# Fitting an antibody to the helices of an OmpH family protein

A helical surface that mixes greasy side chains with acids and bases poses a double problem. A binder must cover the nonpolar patches without stranding the charges beside them. Here that surface belonged to a bacterial OmpH family outer membrane protein, and the binder was an antibody Fv with a heavy chain (HC) and a light chain (LC).

Target sequence: MKTILSLTAAFAFAATGATADTNTFQSIIGDAAKIQRDAQEISMQLKNKQPDFEAVKAKSEALSNDIKELRSDLAAFESTNPNLTGQQKKDWELVKTKAELLLIFSDQKNSLLSDGDVKKNRSMLRAYSDGIAKRAELLQQTAKRLSR

Starting antibody: VH: EVQLQESGPSLVKPSQTLSLTCSVTGDSITNNWWSWIRKFPGNKLEYMGYIYDEDSIYYHPSLKSRISITRDTSKNQYYLQLNSVTTEDTATYYCASLNKDVWGAGTTVTVSS VL: DIVLTQSPATLSVTPGDSVSLSCRASQSIGYSLHWYQQKSHESPRLLIKYSDLLVSGIPSRFSGSGSGTDFTLSINSVETEDFGMYFCQQNYDLPFTFGGGTKLEIK

Predicted complex (target, then binder):
């Protein structure tokens, strides 16, 4: 059978039994703040007359790792909080959606970085980086609502 | 150069399952988003969902109860299944990678008795 | 869902005219608005990314502008190959959505 629901696969990877607490939300908020900062630094470097493209590449690796850590922390939260209801469930679904958008935008930016002439793609790299920063900001706002 | 091509039936009966294949050439399907998008009669476009890998799949909320998107990396293909179709599922179906700016040619599927 | 409203629905022009197509979002989407052209029997062709970034290989007579909720695609001196459908698309939030389209047709 080739049709396997993503929810079933997600349950196969859920491992922790810990209850939710404010530390879990703080980890998610902190992850998003790092992502926002990394994306802002990439955008600012690309505004320079002579951008340091080695610094852009290094920060892009850090950004990718921060998104991976965010996704890991989200998976841990979901496995320990399967019964969210009402507004908390709505906000949680929004957090997950915004995290998927971070991954999408980051992958699009990394594809542009690998396509050779980064000087030619400078404006698009900035647009993706600004989009990542804005998404990370919105994710933080939504995650803060969850922590209250 | 990345190319996408849809294949599958052009006619499906109501209540049956619509199954489409997207064949990808010119690049590996790993580490990228692969989408299904459909265009209804009347030129309305709907983003149906994507697959990145088995842990990162998105479905449009209106389709979530009956849609499945899967992939086979050994065949470099990804798939759409849409269960319990009605005449309202009549559309042209596209596979696409939005971050690579590439679309398949589209395949028109009619749902009719 | 973020609704994209395109206007006008149909725009009849003579080649050589300059035109503007509008797309309005139901909420602020920053710059996350993209423009596609679709001619009869073809798949969509991306023209503009992120409101104003011209895609490589697209003629410079195409340009985009706007942010937040209000976006414009401009075609300076329409050519005969420009007739067809134009769609805006947002990738600000899931589900991604498309506008209803503007048909650009010969007068």
């Amino acid at each position: 059978m080739k049709t396997i629901l993503s929810l079933t696969a997600a349950f196969a990877f859920a491992a922790t039994g810990a209850t939710a607490d404010t530390n879990t939300f703080q980890s998610i908020i902190g992850d998003a703040a790092k992502i926002q900062r990394d994306a802002q630094e990439i955008s600012m470097q690309l505004k320079n007359k002579q951008p340091d493209f080695e610094a852009v590449k290094a920060k892009s690796e850090a950004l990718s790792n921060d998104i991976k850590e965010l996704r890991s922390d989200l998976a841990a939260f979901e496995s320990t909080n399967p019964n969210l209801t009402g507004q908390q469930k709505k906000d949680w679904e929004l957090v997950k959606t915004k995290a998927e958008l971070l991954l999408i935008f980051s992958d699009q930016k990394n594809s542009l970085l690998s396509d050779g002439d980064v000087k030619k793609n400078r404006s698009m790299l900035r647009a993706y980086s600004d989009g990542i920063a804005k998404r990370a900001e919105l994710l933080q706002q939504t995650a803060k609502r969850l922590s209250r | 150069e990345v190319q996408l091509q849809e294949s599958g039936p052009s006619l499906v009966k109501p209540s049956q399952t619509l199954s489409l294949t997207c064949s990808v050439t010119g690049d590996s399907i790993t580490n990228n988003w692969w989408s299904w998008i459909r265009k209804f009669p009347g030129n309305k476009l709907e983003y149906m969902g994507y697959i990145y890998d088995e842990d990162s799949i998105y479905y449009h909320p209106s389709l979530k109860s009956r849609i499945s998107i899967t992939r086979d990396t050994s065949k470099n293909q990804y798939y759409l299944q849409l269960n319990s179709v009605t005449t309202e599922d009549t559309a042209t179906y596209y596979c696409a990678s939005l971050n690579k700016d590439v679309w398949g040619a589209g395949t028109t599927v009619t749902v009719s008795s | 869902d973020i609704v994209l409203t395109q206007s006008p629905a149909t725009l009849s022009v003579t080649p050589g005219d300059s035109v503007s197509l509008s797309c309005r979002a139901s909420q602020s989407i920053g710059y996350s608005l993209h423009w596609y052209q679709q001619k009869s029997h073809e798949s969509p062709r991306l023209l503009i990314k992120y409101s104003d970034l011209l895609v490589s290989g697209i003629p410079s007579r195409f340009s985009g502008s706007g942010s937040g909720t209000d976006f414009t695609l401009s075609i300076n001196s329409v050519e005969t190959e420009d007739f067809g459908m134009y769609f805006c698309q947002q990738n600000y939030d899931l589900p991604f959505t498309f506008g209803g389209g503007t048909k650009l047709e010969i007068k």

All structures and binding effects were computed, and none was measured. Residues are numbered sequentially along each chain, and those without an HC or LC label belong to the target. Each round tested one replacement in the best design so far, called the parent.

## 1. HC tryptophan 33 to phenylalanine

This CDR-H1 replacement was expected to strengthen the complex. Like tryptophan, phenylalanine lay against Leu103, Ile104 and Asp107. Elsewhere, HC Asp53 gained a salt bridge to Arg71, while LC Tyr50 and LC Asn91 lost contact with Phe105. The smaller ring may have covered the same patch while letting the antibody settle differently. HC Phe33 was carried forward.

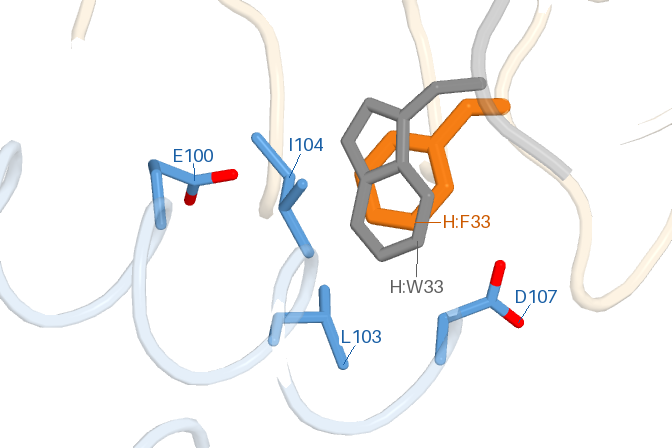
HC tryptophan 33 (old side chain, gray) to phenylalanine (new, orange), with target residues Glu100, Leu103, Ile104 and Asp107 in blue. The close-ups each come from a single predicted structure, whose polar contacts are dashed; a bond that most other predictions lack is treated as absent in the text.

## 2. HC tyrosine 50 to methionine

The methionine variant was predicted to bind far more weakly than the parent. In the starting complex, this CDR-H2 tyrosine had hydrogen-bonded to Glu100 and rested against Ile104. The variant could not be placed reliably on the target. Methionine offers neither a hydroxyl nor a rigid ring, and either loss may have mattered. Tyrosine stayed.

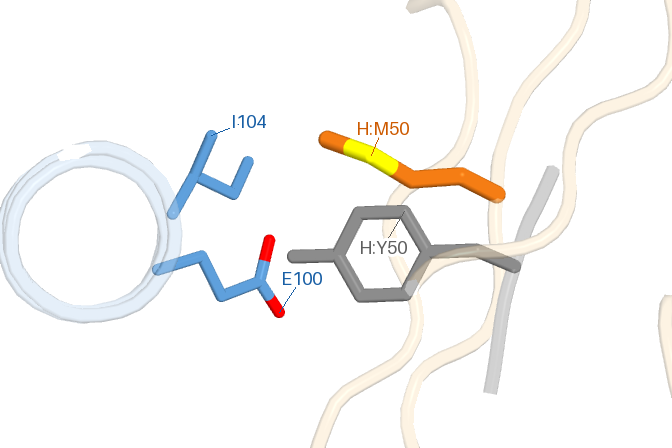
HC tyrosine 50 to methionine, with Glu100 and Ile104.

## 3. HC tyrosine 58 to isoleucine

With isoleucine at this CDR-H2 position, the modelled complex formed more readily. Tyrosine had made no lasting target contact, whereas isoleucine nestled against Glu100. HC Asn99 also gained a hydrogen bond to Gln108. Glutamate has a nonpolar stem beneath its charge, which a compact branched side chain may suit. This variant became the parent.

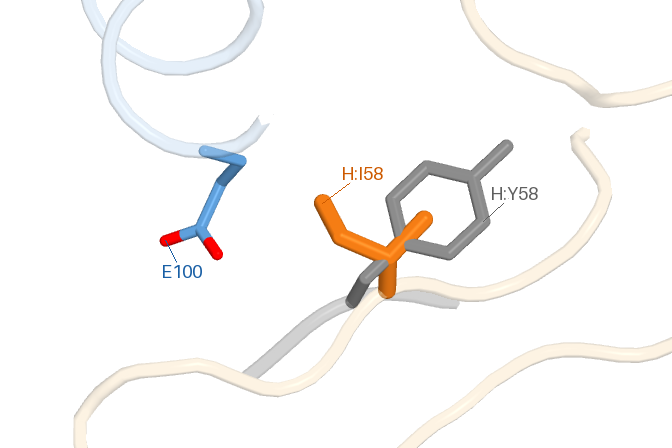
HC tyrosine 58 to isoleucine, with Glu100.

## 4. HC tyrosine 52 to valine

Relative to the parent, valine here made the antibody a far poorer predicted binder. The CDR-H2 tyrosine had leaned on Leu103, and without it no dependable binding arrangement emerged. Valine is hydrophobic but short, so it probably could not fill the space left by the ring. The replacement was dropped.

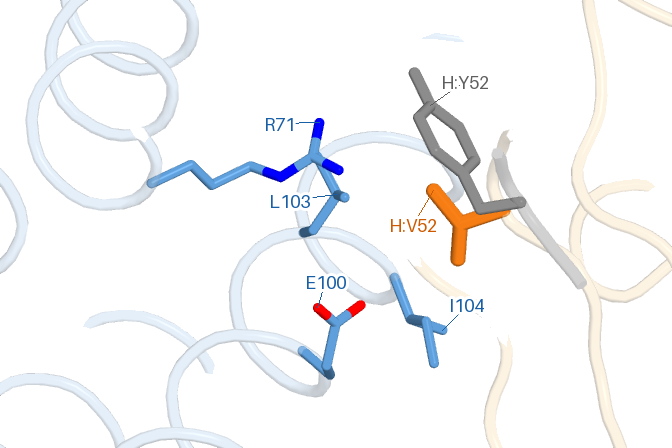
HC tyrosine 52 to valine, with Arg71, Glu100, Leu103 and Ile104.

## 5. LC leucine 54 to methionine

The computed verdict on this CDR-L2 replacement was essentially unchanged binding. Neither side chain made a consistent target contact, so exchanging one nonpolar residue for another presumably gave the interface little to respond to. The parent was retained.

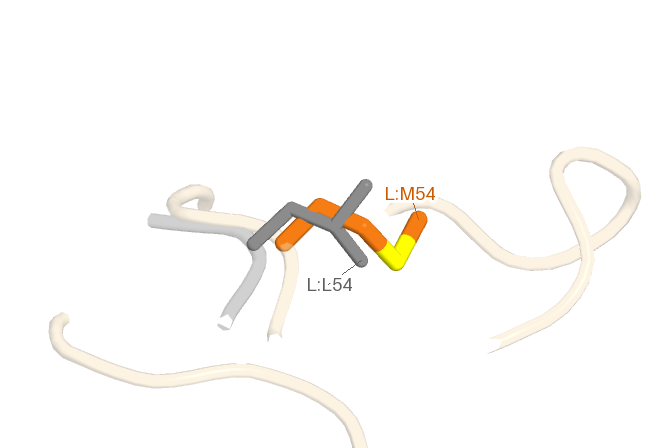
LC leucine 54 to methionine, with no target residue near enough to draw.

## 6. HC aspartate 55 to arginine

This charge reversal in CDR-H2 was expected to strengthen the complex. Aspartate had only grazed Arg71 and Glu100, and arginine brushed those two along with Ser72 and Ala75. HC Ser56 gained a hydrogen bond to Arg71. However, HC Leu98 lost contact with Ile104, and HC Asn99 with Gln108.

Removing a negative charge near Glu100 may have helped, but positive Arg71 was also close, and the contacts gave no clear explanation. HC Arg55 was kept.

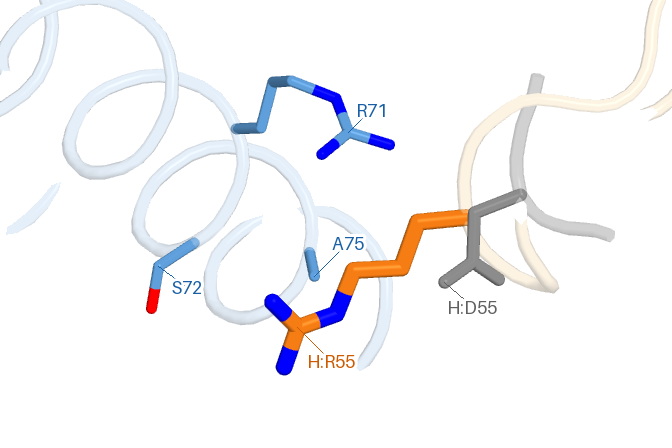
HC aspartate 55 to arginine, with Arg71, Ser72 and Ala75.

## 7. HC aspartate 53 to glutamate

Set against the parent, the glutamate variant was a much weaker predicted binder. The salt bridge from this CDR-H2 position to Arg71 survived, and HC Arg55 gained one to Glu100. Yet HC Ser56 lost its hydrogen bonds to Arg71 and Glu100, and HC Ile58 came away from Glu100. One extra methylene may have preserved the charge pair at the cost of shifting the loop. Aspartate stayed.

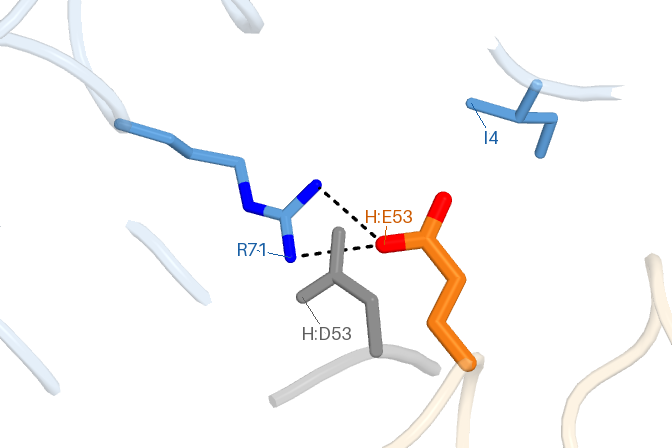
HC aspartate 53 to glutamate, with Ile4 and Arg71.

## 8. HC serine 56 to tyrosine

Upon this replacement, the modelled complex formed far less readily. The CDR-H2 serine had hydrogen-bonded to both Arg71 and Glu100, while the variant found no credible position on the target. Tyrosine also has a hydroxyl, but carries it on a large ring that probably did not fit. The parent stood.

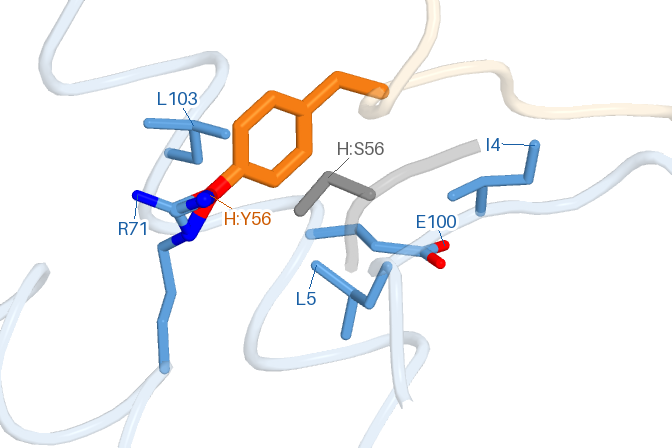
HC serine 56 to tyrosine, with Ile4, Leu5, Arg71, Glu100 and Leu103.

## 9. HC serine 56 to arginine

Arginine at the same position made the antibody a far poorer predicted binder than the parent. In principle it could have replaced the serine's hydrogen bonds with a salt bridge to Glu100, but no trustworthy complex resulted. Bulk was again a plausible cause, perhaps compounded by repulsion from Arg71. Serine was retained.

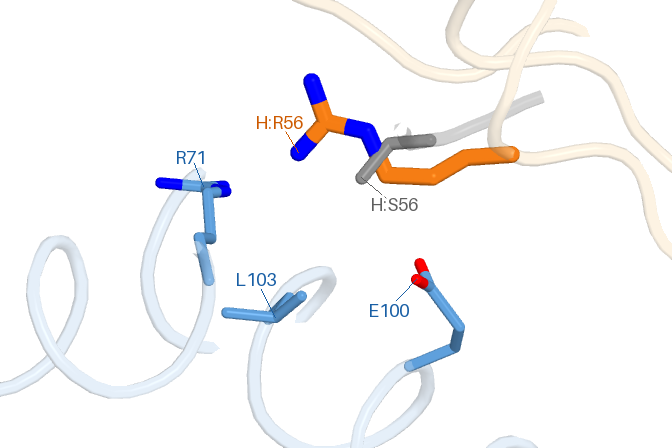
HC serine 56 to arginine, with Arg71, Glu100 and Leu103.

## 10. LC leucine 53 to lysine

The computed verdict on this CDR-L2 replacement was improved binding. Leucine had rested against Lys120 and Met124. Lysine kept the Met124 contact, exchanged Lys120 for Leu112 and Asn121, and hydrogen-bonded to Asn121. Its hydrocarbon stem and polar tip appeared well matched to this mixed patch. LC Lys53 joined the parent.

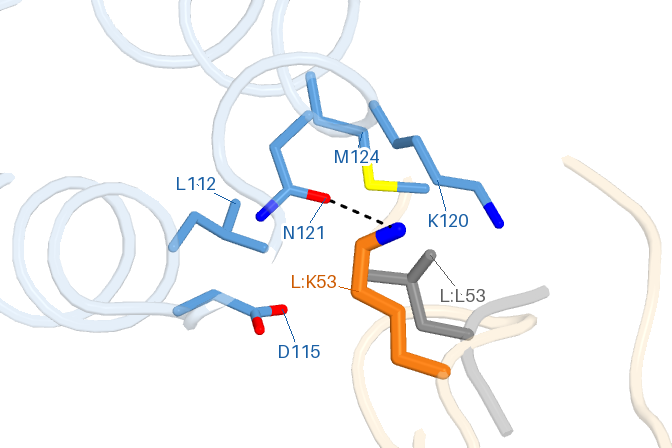
LC leucine 53 to lysine, with Leu112, Asp115, Lys120, Asn121 and Met124.

## 11. HC isoleucine 58 to tyrosine

Restoring the original residue was expected to weaken the complex. Tyrosine again made no lasting target contact, giving up the isoleucine's packing against Glu100. LC Leu94 also left Glu100, and LC Asn91 lost a hydrogen bond to Gln108. A new salt bridge from HC Lys64 to Glu93 and packing of LC Tyr92 against Arg135 evidently did not compensate. Isoleucine stayed, now favored in two backgrounds.

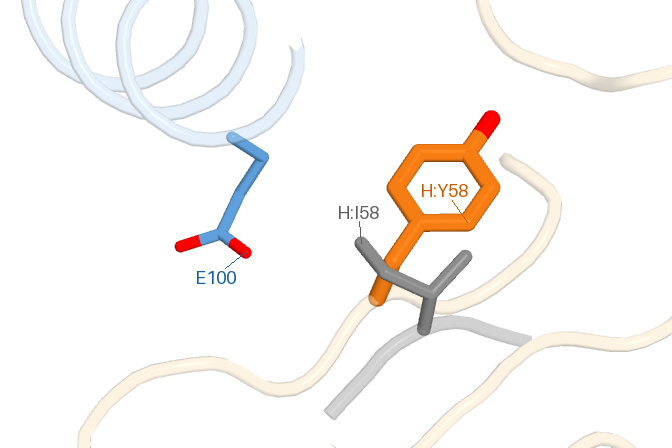
HC isoleucine 58 to tyrosine, with Glu100.

## 12. HC serine 56 to proline

The proline variant was predicted to bind about as well as the parent. It lost both serine hydrogen bonds and sat against Glu100 instead, while HC Tyr50 and LC Leu94 stopped packing against that residue. Alongside rounds 8 and 9, this suggested that small size mattered more here than hydrogen bonding. With no clear gain, serine remained.

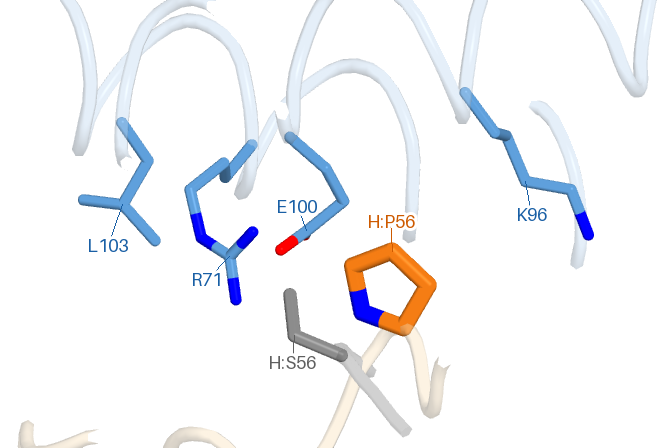
HC serine 56 to proline, with Arg71, Lys96, Glu100 and Leu103.

## 13. LC serine 32 to alanine

With this CDR-L1 replacement, the modelled complex formed about as readily as before. Serine had hydrogen-bonded to Gln108 and Tyr128, with an additional backbone bond to Tyr128, whereas alanine only skimmed them. LC Tyr50 gained a hydrogen bond to the backbone of Gln108, possibly offsetting the loss. Hydrogen bonds can also be worth little when water would serve equally well. The parent was kept.

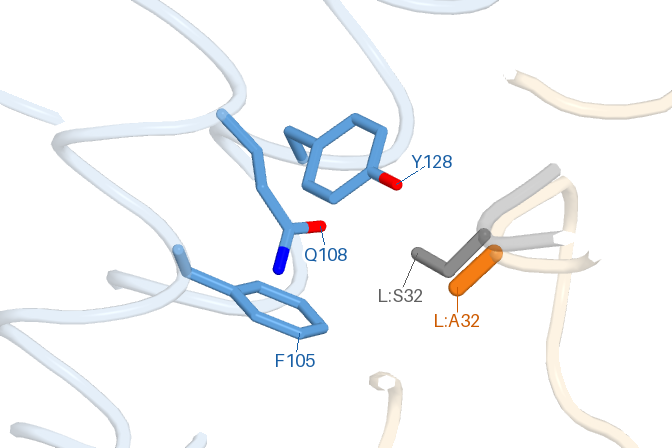
LC serine 32 to alanine, with Phe105, Gln108 and Tyr128.

## 14. LC aspartate 52 to alanine

Relative to the parent, alanine at this CDR-L2 position gave a roughly equivalent predicted binder. Aspartate's marginal contact with Met124 disappeared. LC Lys53 gained a salt bridge to Asp115, while LC Asn91 lost a hydrogen bond to Gln108, changes that may have balanced out. The replacement was not adopted.

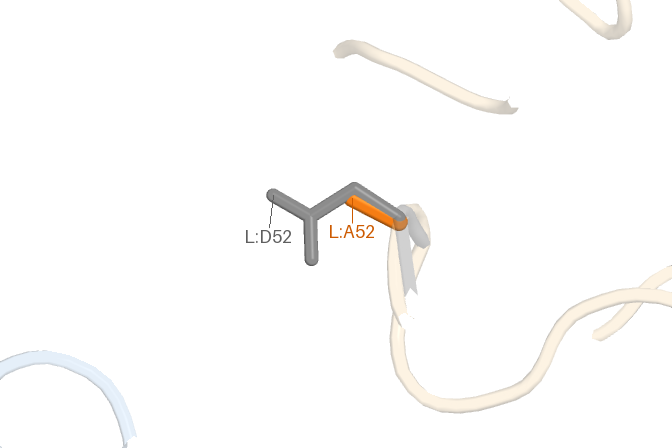
LC aspartate 52 to alanine, with the old binder superimposed on the new pose and no target residue near enough to draw.

## The resulting antibody

The best design came from round 10 and carried HC Phe33, HC Arg55, HC Ile58 and LC Lys53. It was predicted to bind far better than the starting antibody, with a confidently modelled interface.

Final antibody: VH: EVQLQESGPSLVKPSQTLSLTCSVTGDSITNNFWSWIRKFPGNKLEYMGYIYDERSIIYHPSLKSRISITRDTSKNQYYLQLNSVTTEDTATYYCASLNKDVWGAGTTVTVSS VL: DIVLTQSPATLSVTPGDSVSLSCRASQSIGYSLHWYQQKSHESPRLLIKYSDKLVSGIPSRFSGSGSGTDFTLSINSVETEDFGMYFCQQNYDLPFTFGGGTKLEIK

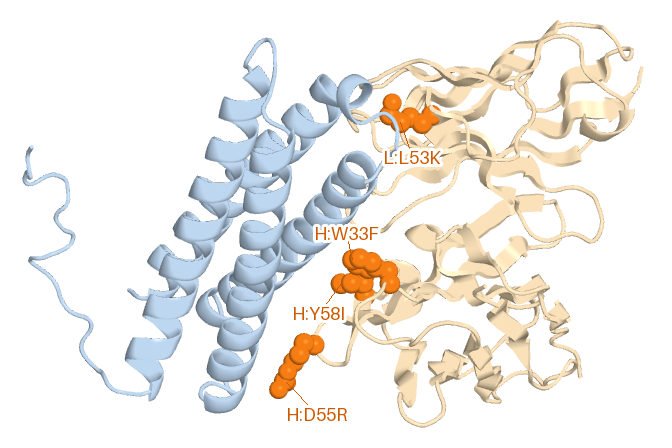
The whole final complex, with the target pale blue, the antibody pale orange and side chains that differ from the start as orange spheres.

## What this target wants from a binder

The predictions favored aromatic cover for the Leu103 and Ile104 region, with phenylalanine at HC 33 and tyrosine at HC 52. Around Arg71 and Glu100, they favored a closely fitted CDR-H2: tyrosine at HC 50, short aspartate at HC 53, arginine over aspartate at HC 55, a small residue at HC 56 and isoleucine over tyrosine at HC 58.

On the light chain, they favored lysine at LC 53, offering both packing and hydrogen bonding near Leu112, Asn121 and Met124. LC Tyr50, the CDR-L3 residues and HC Asn99 also supported the modelled interface but were never varied. The replacements tried at LC 32, 52 and 54 made little difference.

The predictions argued most strongly against removing the tyrosines at HC 50 and 52, lengthening the acid at HC 53, or putting bulk at HC 56. At this site, fit appeared to matter more than adding another salt bridge.